# Recognising the helix and strand edge of Hfq

A glutamine projects from a helix of the RNA chaperone Hfq of Bacillus taeanensis, its amide able to both donate and accept hydrogen bonds. Beside it lie nonpolar side chains and the edge of a β-strand, and together they form the site addressed here by an 82-residue minibinder.

Target sequence: MMKPINNEHQDKVLDKALSAKAVATVILKTGVQLKGKIEGHDRFCLILNSFGKQQLIYKHAVSTILI

Starting binder: SPPMPKKPNATRRFVIEVEGVRFRVVATFDPDEGSWLAVVRPAGKFPARRRREYLLRGVRDEAEARARAEAAARSFLAALNQ

In silico complex, binder last:
Amino acid sequence: MMKPINNEHQDKVLDKALSAKAVATVILKTGVQLKGKIEGHDRFCLILNSFGKQQLIYKHAVSTILI
Amino acid sequence: SPPMPKKPNATRRFVIEVEGVRFRVVATFDPDEGSWLAVVRPAGKFPARRRREYLLRGVRDEAEARARAEAAARSFLAALNQ
């Protein structure tokens, strides 16, 4: 079984934001900005909580994450 | 222990300077996306509330990495002055 390491730096940044309950700004490739707390992530997705509502965001759709 | 990957991702590291402040950039190639992922953070000591990291996805080449990192750095410095 192979596990790619292609997202190691991304995972470290997202894990730090998750454990710190940090507010992040997620900028989509469309230019849309979403602001909230990162509450989870896996290989393909992240979960952003904005005002008590969770959103599933595909990482492929993301241009930039500010934490 | 995790299994060894077939091939490690390419990684490039460089420093940029914007308005007298240095920022470290670490760019890792993501073969699943076919593009680079870059993490930009200020070098030096900042209070925890002022330390920001920019995760730049979908970076095509080094020139784009530098341009987007400079934009992120300018955004950080603008927010720092508020």

All structures and binding effects below come from computation and would need checking by experiment.

At the start, the binder's fourth strand pairs with that edge: binder E53, L55 and R57 form backbone hydrogen bonds with target I67, I65 and S63, respectively. The glutamine, target Q10, meets binder L37, L55 and R57. Every swap is made in the running best, initially this design.

## 1. E to I at position 33, R to Q at position 68

Together these swaps greatly weaken predicted binding to the target. Binder E33, in a loop, only grazes target K29 and H60, whereas the helical R68 hydrogen-bonds to target S63 and T64. The mutant cannot be placed reliably. Losing the arginine's bonds is the likelier cause, although the pair does not separate the effects. The starting design stays.

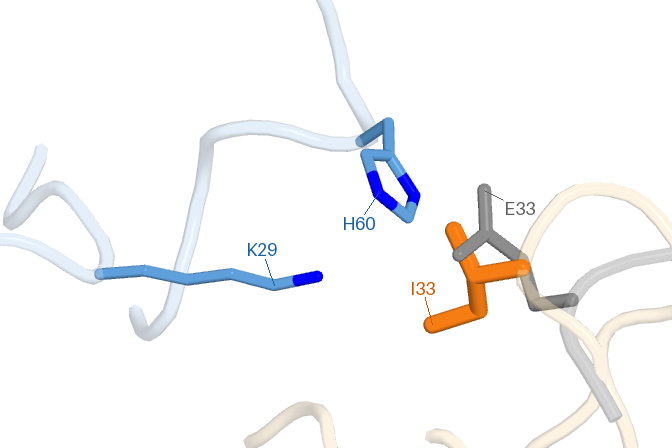
E to I at position 33, overlaid on the earlier pose, with the old side chain gray, the new one orange and target K29 and H60 blue. Throughout, dashed lines are the polar contacts of just the one model drawn; some don't hold up in repeat predictions, and the text doesn't count them.

## 2. S to G at position 1, R to Q at position 57

Much tighter binding is computed for this pair. Binder position 1 has no lasting contact in either form. On the pairing strand, Q57 keeps the arginine's hydrogen bond to target Q10, packing against V62 and backbone bond to S63; it gives up target K59 and rests against S63.

Elsewhere, binder D30 gains a salt bridge to target R43, while the binder's A38 backbone and V39 gain contacts with target Q10. A shorter, neutral side chain may let the binder settle around Q10, though neither swap is tested alone. Both are carried forward.

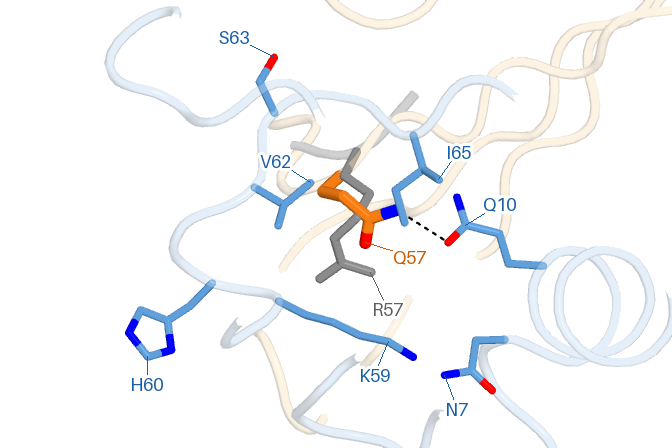
R to Q at position 57, among target residues including Q10, K59, V62 and S63.

## 3. L to P at position 37

The predicted verdict on this loop swap is improved binding. Binder L37 touches target N7 and Q10; proline keeps only N7, while binder R68 regains a hydrogen bond to target T64. Proline restricts the backbone and may hold the loop in a useful shape just ahead of the third strand. This mutant becomes the running best.

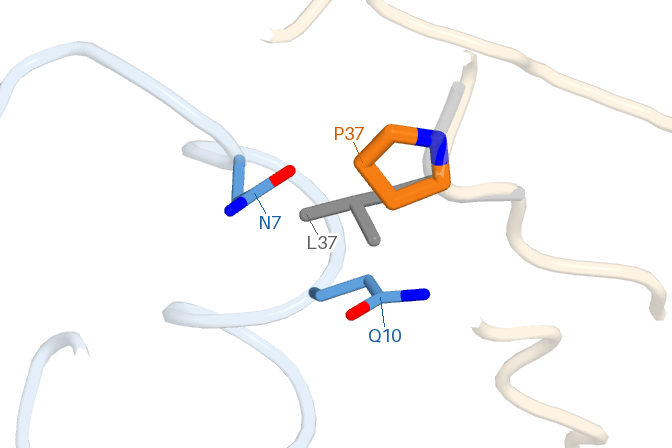
L to P at position 37, beside target N7 and Q10.

## 4. V to R at position 26

In the modelled complex, this mutant binds less favorably than the running best. Binder V26, on the second strand, lies against target H9. Arginine keeps that contact and adds a hydrogen bond, but binder D32 stops packing against target R43. The new bond may not repay the cost of confining a long, charged side chain. Valine stays.

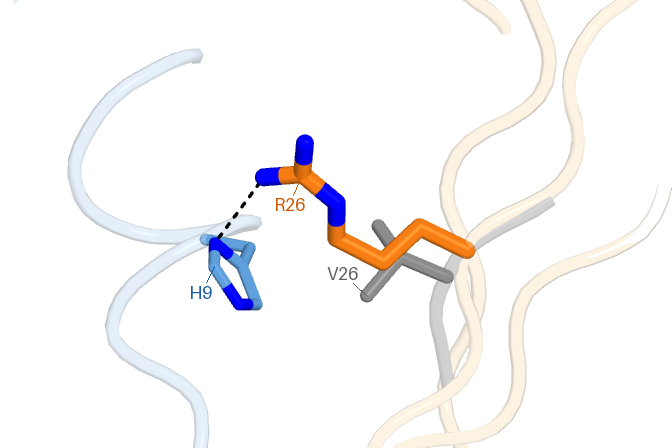
V to R at position 26, beside target H9.

## 5. L to P at position 55

This swap pushes predicted binding sharply downward. Binder L55 nestles against target Q10, V13, L14 and I65 and pairs with the I65 backbone. With proline, no dependable arrangement emerges. Proline lacks an amide hydrogen and leucine's reach, so it probably disrupts both pairing and packing. Leucine is retained.

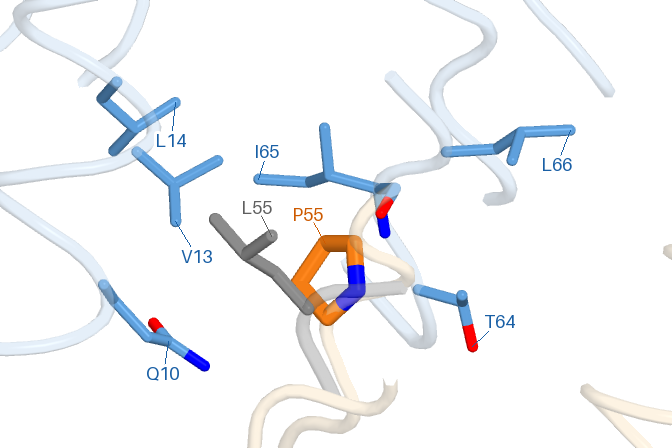
L to P at position 55, overlaid on the earlier pose near target Q10, V13, L14 and I65.

## 6. R to N at position 13, L to F at position 55

Here the two swaps greatly lower expected binding. Binder R13, on the first strand, only brushes target H9, while L55 sits between the target's helix and strand. The mutant's placement is uncertain. A rigid aromatic ring may fit that space poorly, but a contribution from position 13 cannot be excluded. Neither swap is kept.

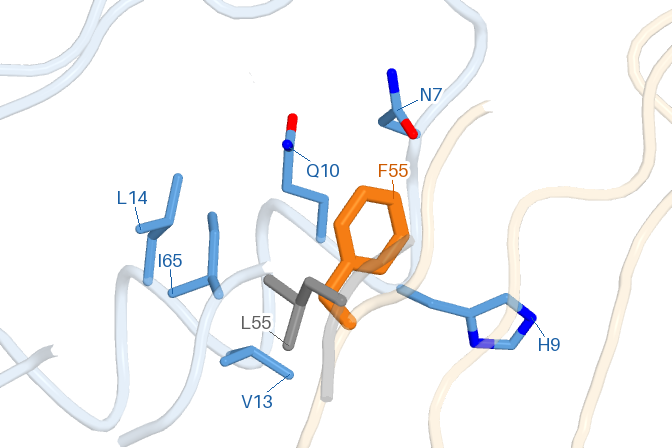
L to F at position 55, with target residues including Q10, V13, L14 and I65.

## 7. D to W at position 32

This loop swap leaves predicted binding essentially unchanged. Binder D32 lies against target R43 and forms a salt bridge with it; tryptophan loses both interactions and merely skims target I5. The bridge therefore seems dispensable, perhaps because water competes for both charges. The running best keeps aspartate.

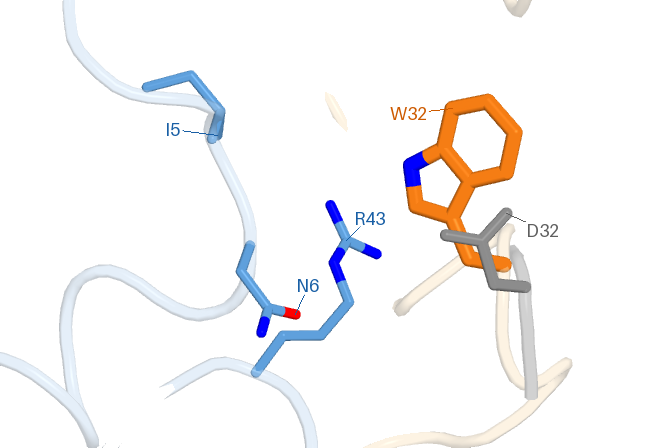
D to W at position 32, with target I5, N6 and R43.

## 8. L to N at position 56, Q to V at position 57

Far weaker binding is computed for this mutant. Binder L56 contacts target T64 and bonds through its backbone to target Q10, which also hydrogen-bonds to binder Q57. Valine has no polar group and asparagine offers less nonpolar surface, so either could be responsible, but the modelled complex is too uncertain to show new contacts. Both swaps are dropped.

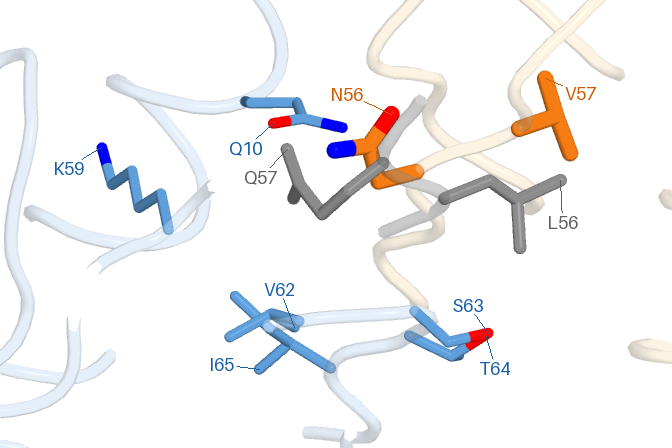
L to N at position 56 and Q to V at position 57, overlaid on the earlier pose near target Q10, V62, S63 and T64.

## 9. L to S at positions 55 and 56

The computed verdict on the double swap is greatly worsened binding. Between them, the binder's two leucines cover target Q10, V13, L14, T64 and I65, whereas the mutant finds no convincing position. Small polar serines probably strip packing from both faces of the strand, in unknown shares. The leucines stay.

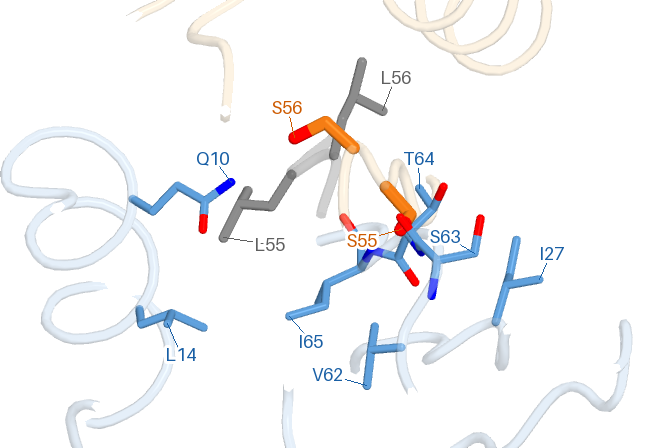
L to S at positions 55 and 56, overlaid on the earlier pose near target Q10, L14, T64 and I65.

## 10. L to V at position 55

In the modelled complex, this mutant binds far less favorably than the running best. Valine preserves the backbone pairing and touches target Q10, V13 and I65, but no longer reaches L14. Binder P37 also loses target N7, and the backbones of binder A38 and L56 lose their bonds to target Q10.

A new salt bridge from binder E53 to target K16 does not compensate. Nonpolar character alone is evidently insufficient: leucine's length and shape appear to seat the surrounding interface, and it is retained.

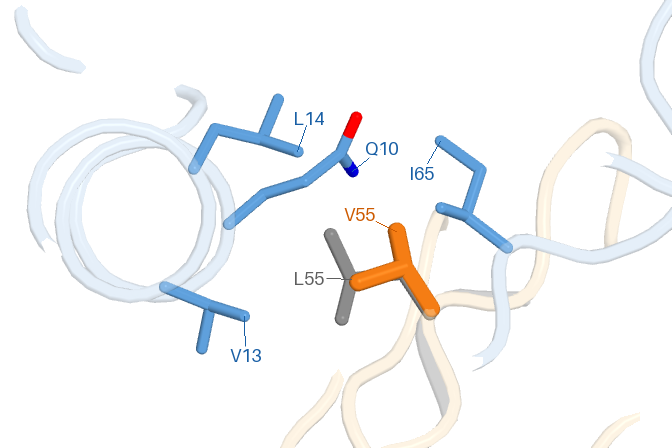
L to V at position 55, with target Q10, V13, L14 and I65.

## 11. E to M at position 53

This swap pushes expected binding downward. On the binder's pairing strand, both side chains lie against target V13, and the backbone bond to target I67 persists. The contacts do not explain the loss. Glutamate stays.

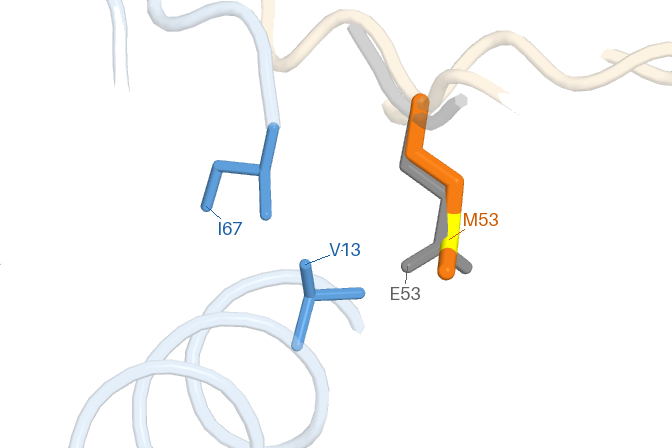
E to M at position 53, beside target V13 and I67.

## 12. R to W at position 41, Q to E at position 57

Here the pair steeply lowers predicted binding. Binder R41, on the third strand, hardly reaches target V13, and tryptophan makes no persistent contact. Binder E57 retains target V62 and the S63 backbone bond, but loses the Q10 hydrogen bond and the packing against S63. Replacing an amide with a carboxylate removes a donor and adds charge, a plausible cause, though the tryptophan may contribute. Neither is adopted.

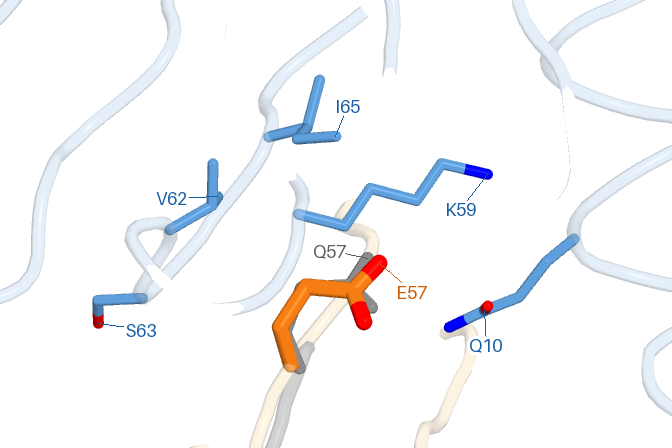
Q to E at position 57, with target Q10, K59, V62, S63 and I65.

## 13. R to K at position 68

This swap weakens modelled binding to the target. From the binder's helix, R68 hydrogen-bonds to target S63, including its backbone, and to T64; lysine only grazes S63. Since both are positive, the difference probably lies in arginine's reach and its broad array of donors. Arginine remains.

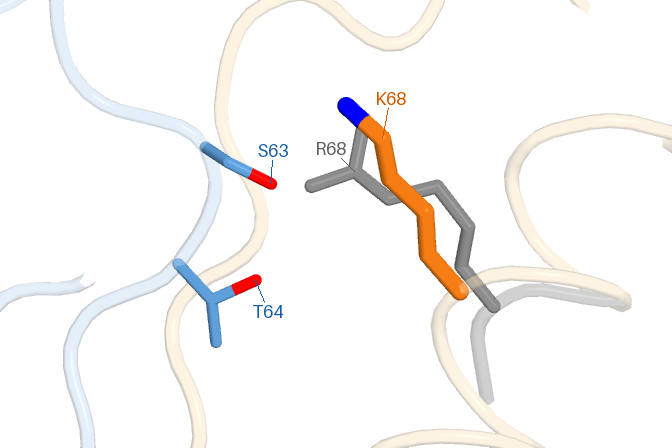
R to K at position 68, beside target S63 and T64.

## 14. P to T at position 31, L to A at position 55

Much weaker binding is computed for these swaps. Binder P31, in a loop, has only glancing contact with target N6, while alanine is too short to replace L55 against target V13 and L14. No reliable complex results. Lost packing would fit the valine result, although a loosened loop could also matter. Both swaps are discarded.

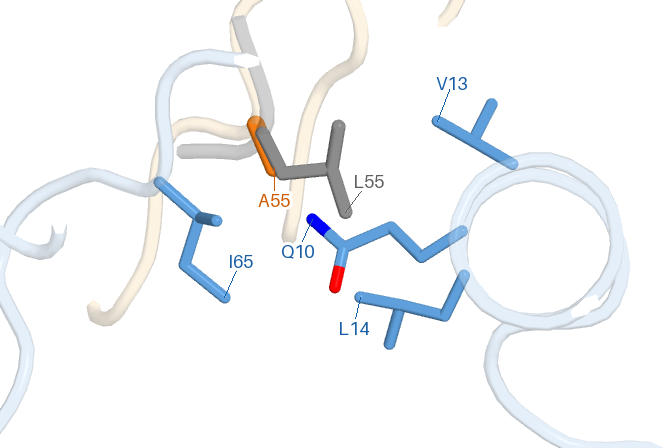
L to A at position 55, overlaid on the earlier pose near target Q10, V13, L14 and I65.

## 15. E to Q at position 53

The predicted verdict on this swap is roughly steady binding. Glutamine keeps the contacts with target V13 and I67, and binder N9 gains a hydrogen bond to the backbone of target N6. Taken with the methionine result, this suggests that polarity matters more here than charge. The running best is unchanged.

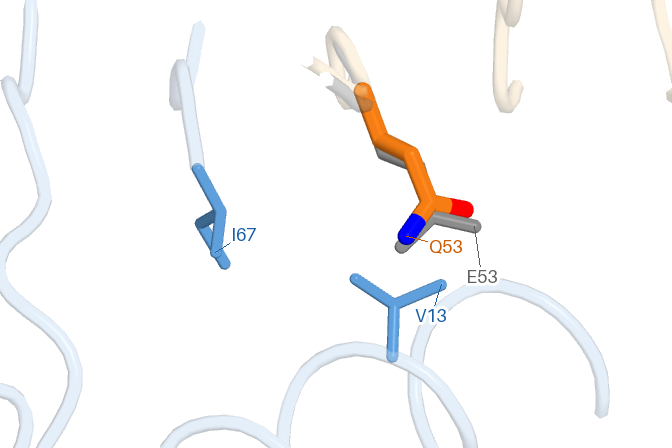
E to Q at position 53, beside target V13 and I67.

## 16. L to F at position 55, L to Q at position 56

When modelled with the target, this mutant binds far less favorably than the running best. The binder's leucines rest against the target's helix and strand, but their replacements cannot be located with confidence. Both mutants carrying F55 fare poorly, which casts suspicion on the ring without isolating it. Neither swap is carried forward.

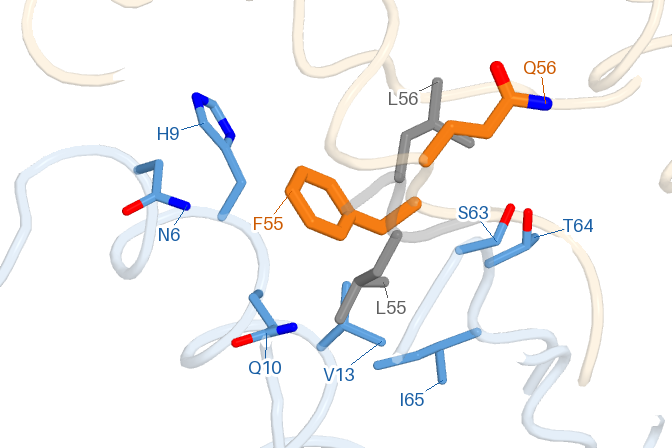
L to F at position 55 and L to Q at position 56, with target residues including Q10, V13, T64 and I65.

## What this target asks of a binder

The best design overall is mutant 3, combining S to G at position 1, L to P at position 37 and R to Q at position 57. It is predicted to bind far better than the start, through a confidently modelled interface.

Final binder: GPPMPKKPNATRRFVIEVEGVRFRVVATFDPDEGSWPAVVRPAGKFPARRRREYLLQGVRDEAEARARAEAAARSFLAALNQ

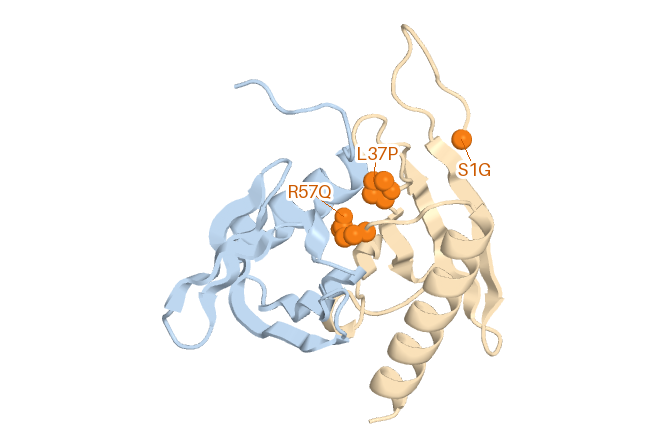
The final complex, with the target pale blue, the binder pale orange and side chains that differ from the start as orange spheres.

The predictions favor a binder strand paired with target S63, I65 and I67, with hydrogen-bond partners gathered around target Q10. At its centre they favor leucine at position 55, reaching target V13 and L14, supported by arginine at position 68 bonding to target S63 and T64. Leucine at 56 and a neutral amide at 57 also appear preferred, though that evidence comes from paired swaps.

Around this core of the binder, the predictions favor proline at 37, compact valine at 26 and polar glutamate or glutamine at 53, while the salt bridge from 32 seems optional. They argue against proline or a shorter side chain at 55, and probably against a ring there or an acid at 57. Arginine at 26, methionine at 53 and lysine at 68 each carry a smaller but plain predicted cost.